Designing a minibinder for an actinomycete primase/polymerase domain

How can a small helical protein grip a surface that mixes flat tryptophan rings, positively charged arginines and loops with exposed backbone? Burying nonpolar surface is generally favorable, but each polar group taken out of water needs a new partner. This is the problem posed by the target, a DNA primase/polymerase bifunctional N-terminal domain-containing protein from Actinomycetes.

Target sequence: MTAVARGSRSRCLAGDHRVALRALRAAAENYAARGWPVLPGPVCDGLTTWDPVSFELLGGRESSASRSEATVDRRVVSEWWAVHRQAILAPVGEHFDVVRAPTHLGWRALAAFDGGRPLGPMALSPHGAFFFVEPGTCGEHELASGVEVFSPGDLVVLPPSRVVGGVVWWRISPVDREALGDGAGIVGKLAELSAGSA

Starting binder, 78 residues: QRNYKYATAKEVSDMLDLQAEGNGLTPEQAEIVKEGFDVYADTKSTKELREFLASKGMTEQQVNDISYFIVKLYKEVN

Co-folded model of the target and the binder:
């Protein structure tokens, strides 16, 4: 059973450190196995994020390792998650693009597509909804307020990472939905839903 | 039930249920989260929200996480 399927135990009590770490390592190894390069991000206690070695405060999508060190090598990934409950970061642009939306627009889009196409994998977090789409399909569009299309080289936080305010989790898991979404369809729907606000 | 500027009461309830599910809360705790949203909507006070959640037996981490999300969601839909 993968931690991604259950999601949520990582926020837990002090005795759950090993469970949370095992879930992060398993998830990172699974992303690497599907061909998504990963990097270790900061540790988060729910309020702040920091590098666990230097204790330097970091942003939630920052890594002490260079983006060029992102890897699918399971042995490296296993070493990175041997000790610290680091966020799982993945570079955007080559293997997927990411569209981030405010939670309410993400929810409306999920409902509007009835969970179907053009949706691909979709993560939720305290910071919004994250749509994983085919690279290059978002185009250049005027975006609805609060909608962001990640730039190539940006890092996204993957489930079951802990961020300020809670955890990132899959509403539509890449295990259940292997095909990536259509960026133009998603961005366009978000714009429609934003303009048609009740 | 009342609607908000950018979401209906049902949509807010559904989003709160999703957040509770993603954080592994029990159904009883998910109801507390919805009650907490109403406390914040009525008072606009993070302090009162946090006291309410703590009074329902939530852990400090749960109080921090839930209050963050409730405040953020309220602002997002208003």
């Amino acid at each position: 059973m993968t931690a991604v399927a259950r999601g949520s135990r990582s926020r837990c009590l002090a005795g759950d450190h090993r469970v949370a770490l095992r879930a992060l390592r398993a998830a990172a190894e699974n992303y690497a196995a599907r061909g998504w390069p990963v990097l270790p991000g900061p540790v988060c206690d729910g309020l702040t994020t920091w590098d666990p070695v230097s204790f330097e405060l970091l942003g939630g999508r920052e890594s002490s390792a260079s983006r060029s060190e992102a890897t699918v090598d399971r042995r490296v990934v296993s070493e990175w998650w041997a000790v610290h409950r680091q966020a799982i970061l993945a570079p955007v642009g080559e293997h997927f693009d990411v569209v981030r939306a405010p939670t309410h627009l993400g929810w409306r889009a999920l409902a509007a597509f009835d969970g179907g196409r053009p949706l691909g994998p979709m993560a939720l977090s305290p910071h919004g909804a994250f749509f994983f789409v085919e690279p290059g399909t978002c185009g250049e569009h005027e975006l609805a307020s609060g909608v962001e299309v990640f730039s190539p080289g940006d890092l996204v936080v993957l489930p079951p990472s802990r961020v300020v305010g809670g955890v990132v989790w899959w509403r539509i898991s890449p295990v259940d939905r292997e095909a990536l979404g259509d960026g133009a369809g998603i961005v366009g729907k978000l714009a429609e839903l934003s303009a048609g606000s009740a | 039930q009342r609607n908000y500027k950018y979401a209906t009461a049902k949509e807010v309830s559904d989003m709160l249920d999703l957040q509770a599910e993603g954080n592994g809360l029990t159904p009883e705790q998910a109801e507390i989260v919805k009650e907490g949203f109403d406390v914040y909507a009525d008072t606009k006070s993070t302090k009162e929200l946090r006291e309410f959640l703590a009074s329902k037996g939530m852990t400090e981490q749960q109080v921090n996480d839930i209050s963050y999300f409730i405040v953020k969601l309220y602002k997002e839909v208003n």

The structures, and every verdict on whether a change strengthens, weakens or maintains binding, come from computation rather than measurement. The binder meets the target mainly through its first and fourth helices. Each round adds mutations to the parent sequence, meaning the best design so far, and is compared with it.

What does Ala9Pro/Ala41Val/Gln61Lys do to the starting binder? It is expected to hurt badly and is discarded. Binder Gln61, in helix 4, lies against target Arg162, while neither alanine has a lasting contact. The variant cannot be placed reliably, so explanations are tentative: lysine may repel the arginine, and proline may disrupt helix 1.

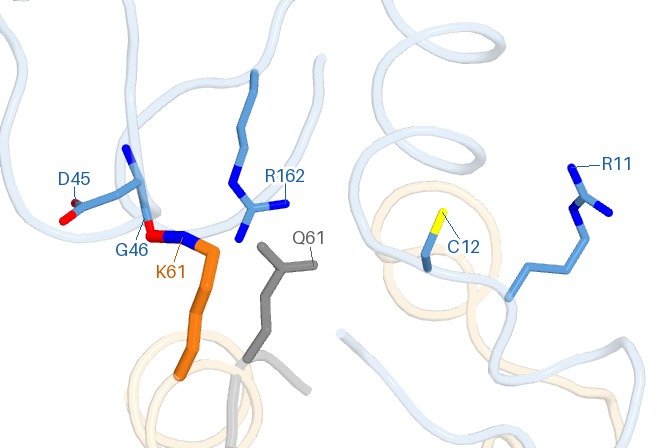
Gln61Lys near target Asp45, Gly46 and Arg162, with the old side chain gray, the new one orange and target residues blue. In every panel, a dashed line is a polar contact in that particular model; a bond that most other predictions lack is treated as absent in the text.

How does Gly22His/Leu25Tyr/Asp65Ile fare? This round is expected to hurt, so the parent sequence stays. Binder Asp65 forms a salt bridge with target Arg162, whereas isoleucine only rests against target Gly46 and Gly165. The binder shifts, and its Tyr68 loses a hydrogen bond to target His127. Binder His22 reaches target Trp169 and Tyr25 finds no partner, apparently too little return for the lost polar interactions.

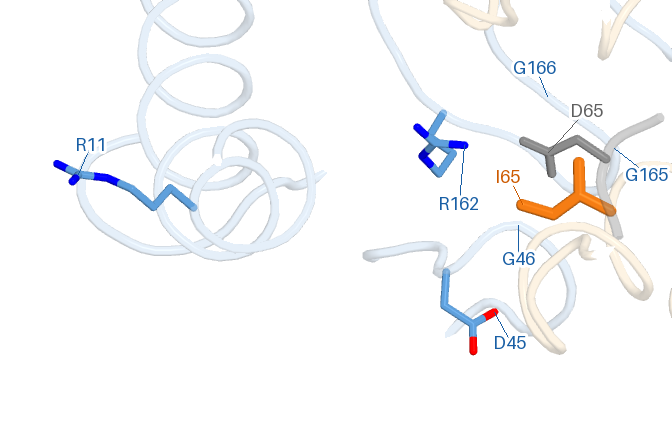
Asp65Ile beside target Gly46, Arg162, Gly165 and Gly166.

What follows from Met15Leu/Glu21Met/Gln61Tyr? The set is expected to hurt greatly and is dropped. Binder Met15 nestles among target Thr103, His104 and Trp107, while Glu21 has no steady contact. No dependable complex emerges. Branched leucine may fit less well than flexible methionine, or tyrosine may be too bulky beside target Arg162.

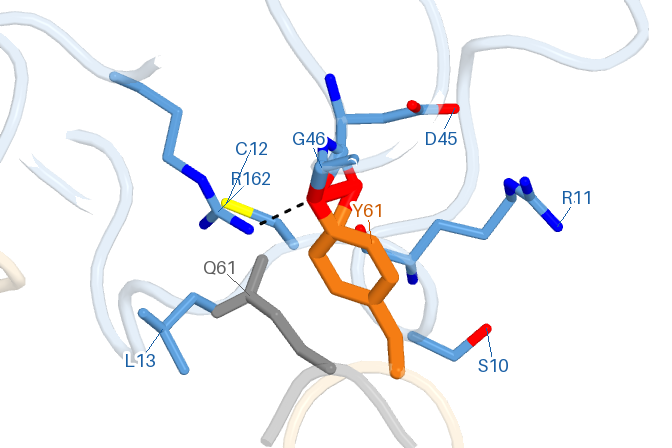
Gln61Tyr with target Arg11, Asp45, Gly46 and Arg162.

And what of Lys5Phe/Met15Phe/Glu76Ile? These mutations are expected to hurt severely and are not kept. Binder Glu76 hydrogen-bonds to the backbone of target Thr103 and His104 and to the His104 side chain, which an isoleucine side chain cannot do. Phenylalanine may also crowd the Met15 site, while binder Lys5 only grazes target Ala198. With the variant's placement uncertain, these remain inferences.

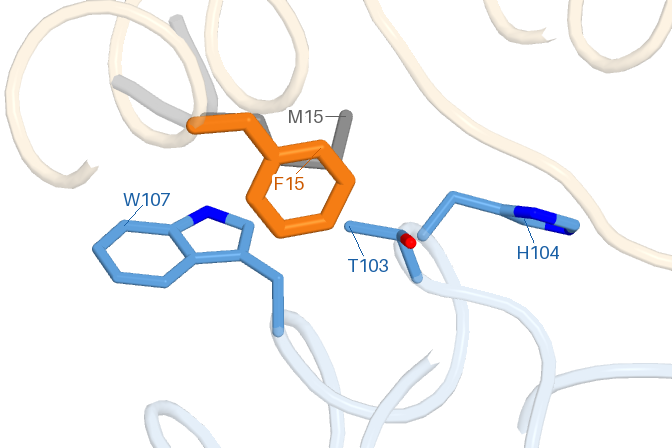
Met15Phe, overlaid on the parent's pose, with target Thr103, His104 and Trp107.

Which way does Tyr6Phe/Gln19Tyr/Gln29Glu move the design? It is expected to help greatly, and this variant becomes the parent sequence. Binder Gln19 only brushes target Ser125, Pro126 and Gly165, but Tyr19 hydrogen-bonds to the Gly165 backbone. Binder Phe6 keeps the backbone hydrogen bond to target Arg108, and position 29 stays out of contact. The binder repositions, and its Leu18 leaves target Trp169. The new bond plausibly anchors helix 1, though no mutation is tested alone.

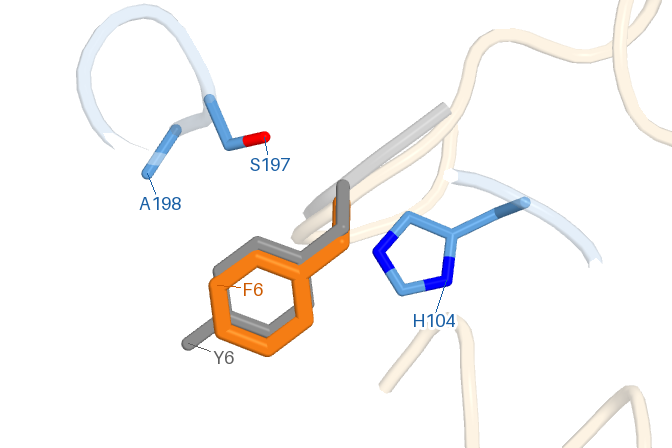
Tyr6Phe alongside target His104, Ser197 and Ala198.

What happens when Gly22Phe/Thr59His/Gln61Ser is added? The addition is expected to hurt and is set aside. Binder Phe22 settles against target Trp169, which glycine hardly reached, and His59 skims target Arg9. However, short Ser61 loses the contact with target Arg162, and binder Glu76 loses its hydrogen bonds to target His104. Those losses may outweigh the added aromatic packing.

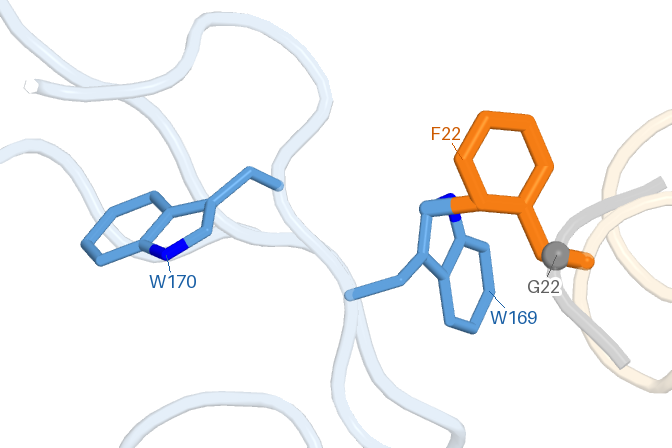
Gly22Phe next to target Trp169 and Trp170.

How does Tyr19Phe/Glu29Lys/Gln61Ala compare with the parent sequence? It is expected to hurt, and nothing is carried forward. Lacking the hydroxyl, binder Phe19 loses the hydrogen bond to target Gly165, and Ala61 no longer reaches target Arg162. Position 29 still makes no contact. The shifted binder gains a bond from its Asp65 to the backbone of target Gly166, which seemingly cannot offset the losses.

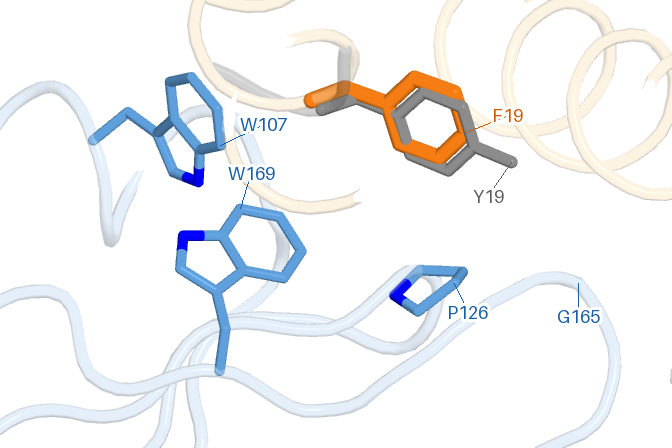
Tyr19Phe among target Trp107, Pro126, Gly165 and Trp169.

What is the effect of Glu11Leu/Asp14Tyr/Tyr19Ala? Together they are expected to hurt a great deal and are rejected. In the parent, binder Glu11 forms a salt bridge with target Arg108, Asp14 lies against target Trp107, and Tyr19 bonds to target Gly165. The variant has no trustworthy binding geometry, perhaps because helix 1 gives up both a charge pair and a hydrogen bond.

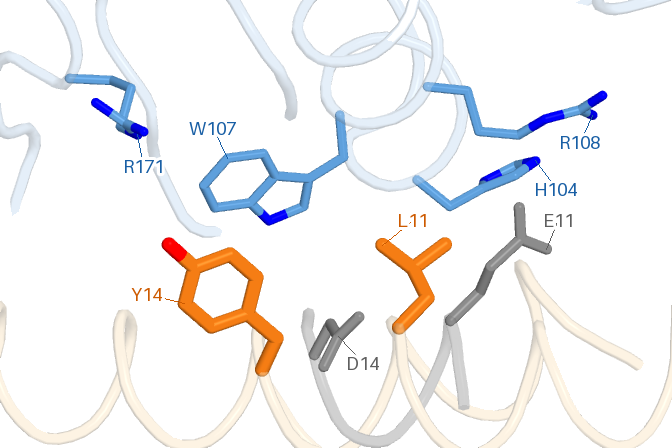
Glu11Leu/Asp14Tyr with target His104, Trp107, Arg108 and Arg171.

Where does Phe6Ile/Lys72Arg/Glu76Gln lead? This round is expected to hurt sharply, leaving the parent sequence in place. Beforehand, binder Phe6 has a backbone hydrogen bond with target Arg108, and Lys72 lies on target Pro126 and His127; afterward, the arrangement is too uncertain to read. Glutamine keeps the size of Glu76 but not its charge, which may matter at the start of a target helix, where backbone NH groups favor an anion.

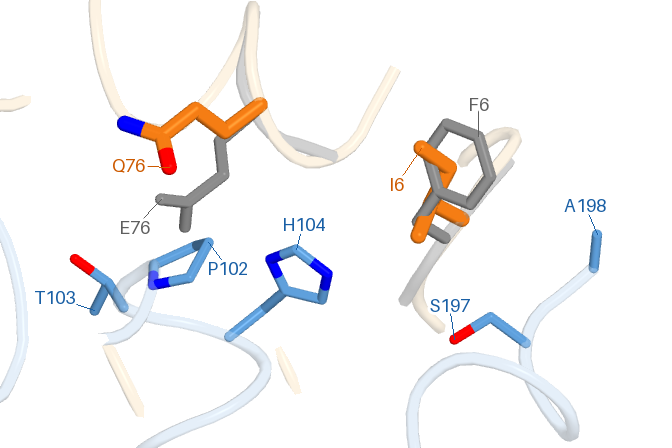
Glu76Gln/Phe6Ile, overlaid on the parent's pose, with target Pro102, Thr103, His104 and Ala198.

What about Lys5Val/Phe6Gln/Glu76His? The combination is expected to hurt heavily and is dropped. The binder moves, and none of the mutated residues holds a lasting contact. Gone are the light touch on target Ala198, the bond to Arg108 and the network at Thr103 and His104. Histidine probably cannot stand in for a carboxylate that accepts several hydrogen bonds at once.

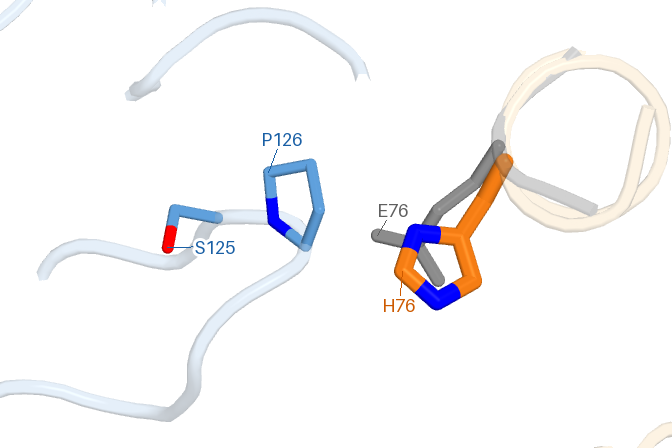
Glu76His, with the parent binder overlaid on the variant's pose, near target Ser125 and Pro126.

How does the design respond to Asn3Thr/Asp14Glu/Lys72Arg? Predicted binding is essentially unchanged, and the parent sequence is retained. Binder position 3 remains free, and Glu14 rests on target Trp107 as aspartate did. Binder Arg72 adds hydrogen bonds to the backbone of target Pro126 and His127 but approaches target Arg100, so repulsion may cancel the gain. Its tolerance here suggests that Phe6Ile or Glu76Gln caused the earlier setback involving Lys72Arg.

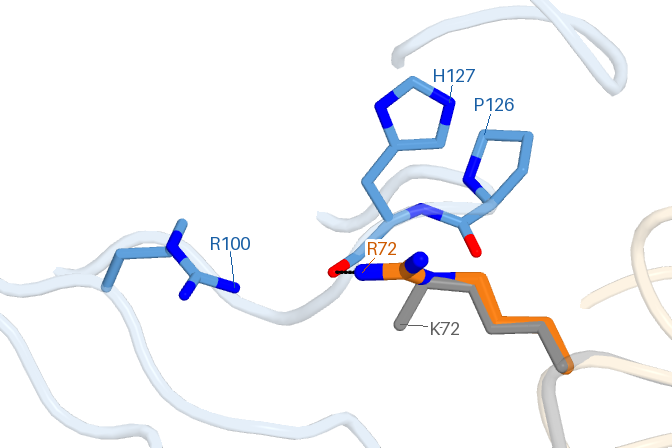
Lys72Arg beside target Arg100, Pro126 and His127.

What comes of Leu25Thr/Asn64Val/Glu76Asn? It is expected to hurt markedly and is not adopted. Binder position 25 stays off the interface, and Val64 preserves the contact with target Leu47. In the shifted complex, binder Asn76 still touches target His104 but makes none of glutamate's hydrogen bonds. This shorter, neutral side chain is the likeliest cause.

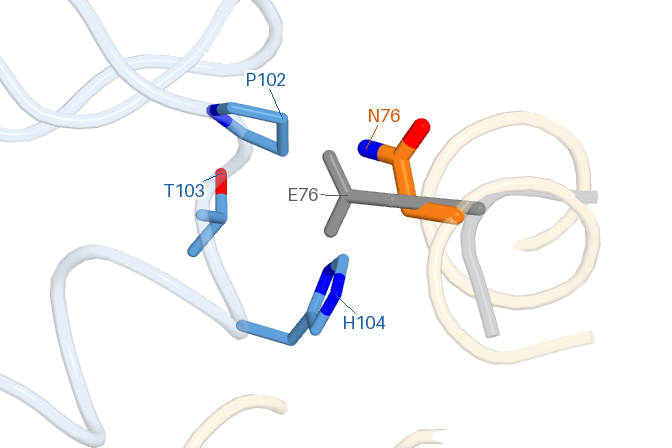
Glu76Asn with target Pro102, Thr103 and His104.

How does Phe6Trp/Leu18Val/Asp65Leu turn out? These mutations are expected to hurt badly, so the parent sequence stands. Binder Trp6 keeps the backbone bond to target Arg108, and Val18 touches target Trp169 as well as Trp107. Binder Leu65 trades the salt bridge with target Arg162 for packing on target Leu13 and Gly46, and the binder shifts. As with isoleucine, nonpolar contact seems a poor substitute for the charge pair.

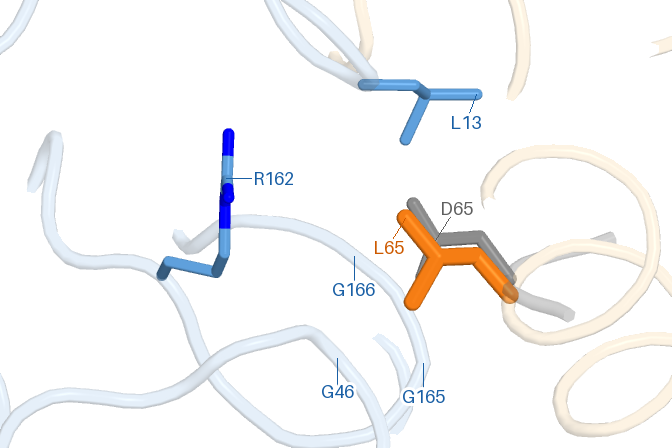
Asp65Leu among target Leu13, Gly46, Arg162 and Gly165.

What does Leu18Ser/Glu29Arg/Asp65His bring? The round is expected to hurt severely and is discarded. Binder Ser18 stays against target Trp107 and adds a hydrogen bond to Trp169, while Arg29 has no partner. Binder His65 lies on target Gly46 and Gly165 without pairing with Arg162. That missing salt bridge is common to every Asp65 replacement and probably contributes here.

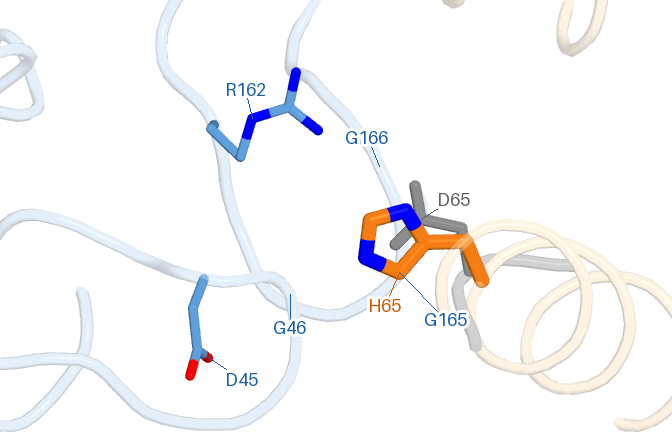
Asp65His near target Asp45, Gly46, Arg162 and Gly165.

What results from Leu18Glu/Met58Leu/Phe69Tyr? The set is expected to help, and all three mutations enter the parent sequence. Where binder Leu18 packed only against target Trp107, Glu18 also contacts Leu124 and Trp169, hydrogen-bonds to Trp169 and forms a salt bridge with Arg171. Binder position 58 has no contact, and Tyr69 rests on target Pro126 as phenylalanine did. Although not isolated, glutamate is the likeliest contributor, its methylene groups suiting the rings and its carboxylate the indole NH and arginine.

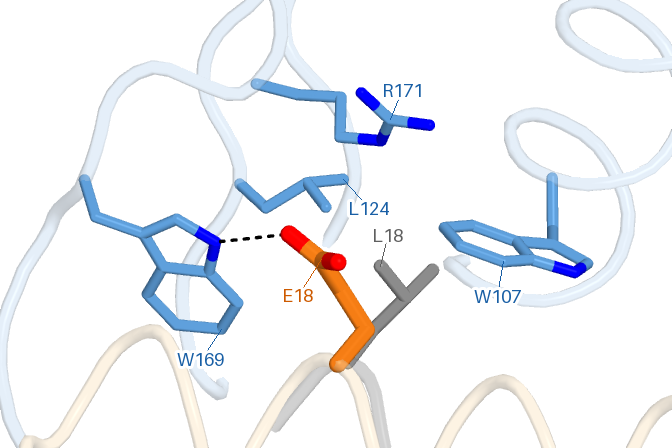
Leu18Glu with target Trp107, Leu124, Trp169 and Arg171.

How does Thr8Val/Tyr69His/Glu76Ala affect this parent sequence? It is expected to hurt greatly and is rejected. Binder Thr8 only grazes target Arg108, and Tyr69 lies on target Pro126. The variant's position on the target is unresolved, but alanine cannot supply the side-chain hydrogen bonds of Glu76, a loss consistent with the other substitutions there.

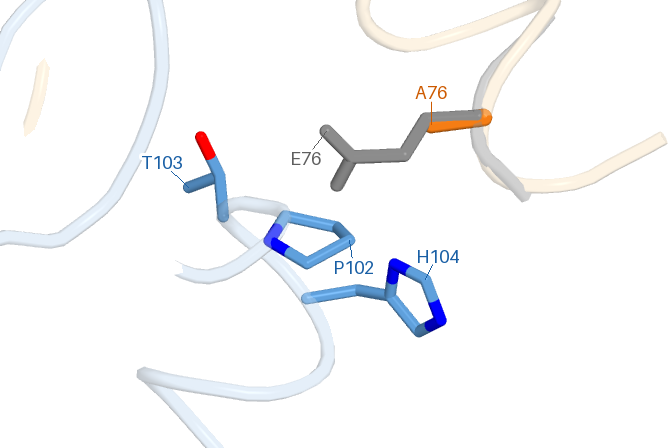
Glu76Ala, overlaid on the parent's pose, with target Pro102, Thr103 and His104.

The best design overall carries Tyr6Phe/Leu18Glu/Gln19Tyr/Gln29Glu/Met58Leu/Phe69Tyr. Its interface is modelled with confidence, and it is predicted to bind far better than the start.

Final sequence: QRNYKFATAKEVSDMLDEYAEGNGLTPEEAEIVKEGFDVYADTKSTKELREFLASKGLTEQQVNDISYYIVKLYKEVN

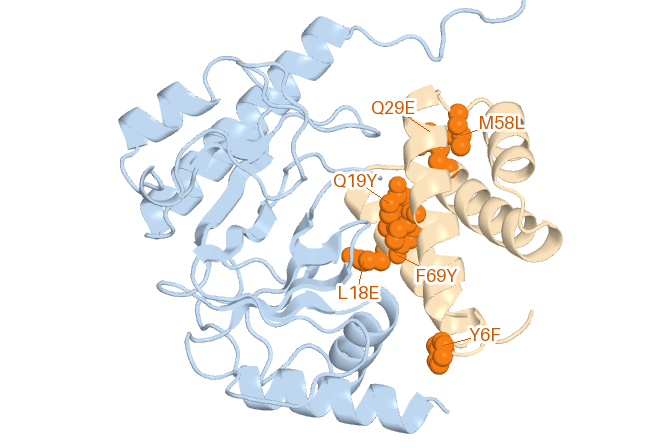
The whole final complex, with the target pale blue, the binder pale orange and side chains that differ from the start as orange spheres.

For this target, the predictions favor well-placed acidic side chains. Binder Glu11, Glu18 and Asp65 pair with target Arg108, Arg171 and Arg162, respectively, while binder Glu76 caps the helix beginning at target Thr103 and His104. They also favor a tyrosine at binder position 19 that reaches the backbone of target Gly165, a flexible methionine at 15 beside target Trp107, and glutamine at 61 against target Arg162. Binder Tyr68, Tyr69 and Lys72 cover the target loop around Pro126, and glutamate at 14 and arginine at 72 appear tolerated.

The predictions argue most consistently against replacing binder Glu76, Asp65 or Gln61, and against giving up salt bridges or hydrogen bonds for extra nonpolar packing. Because the mutations come in groups, each single-residue preference is an inference, but the favored pattern is packing along the target's tryptophans and loops, held in place by matched charges and hydrogen bonds.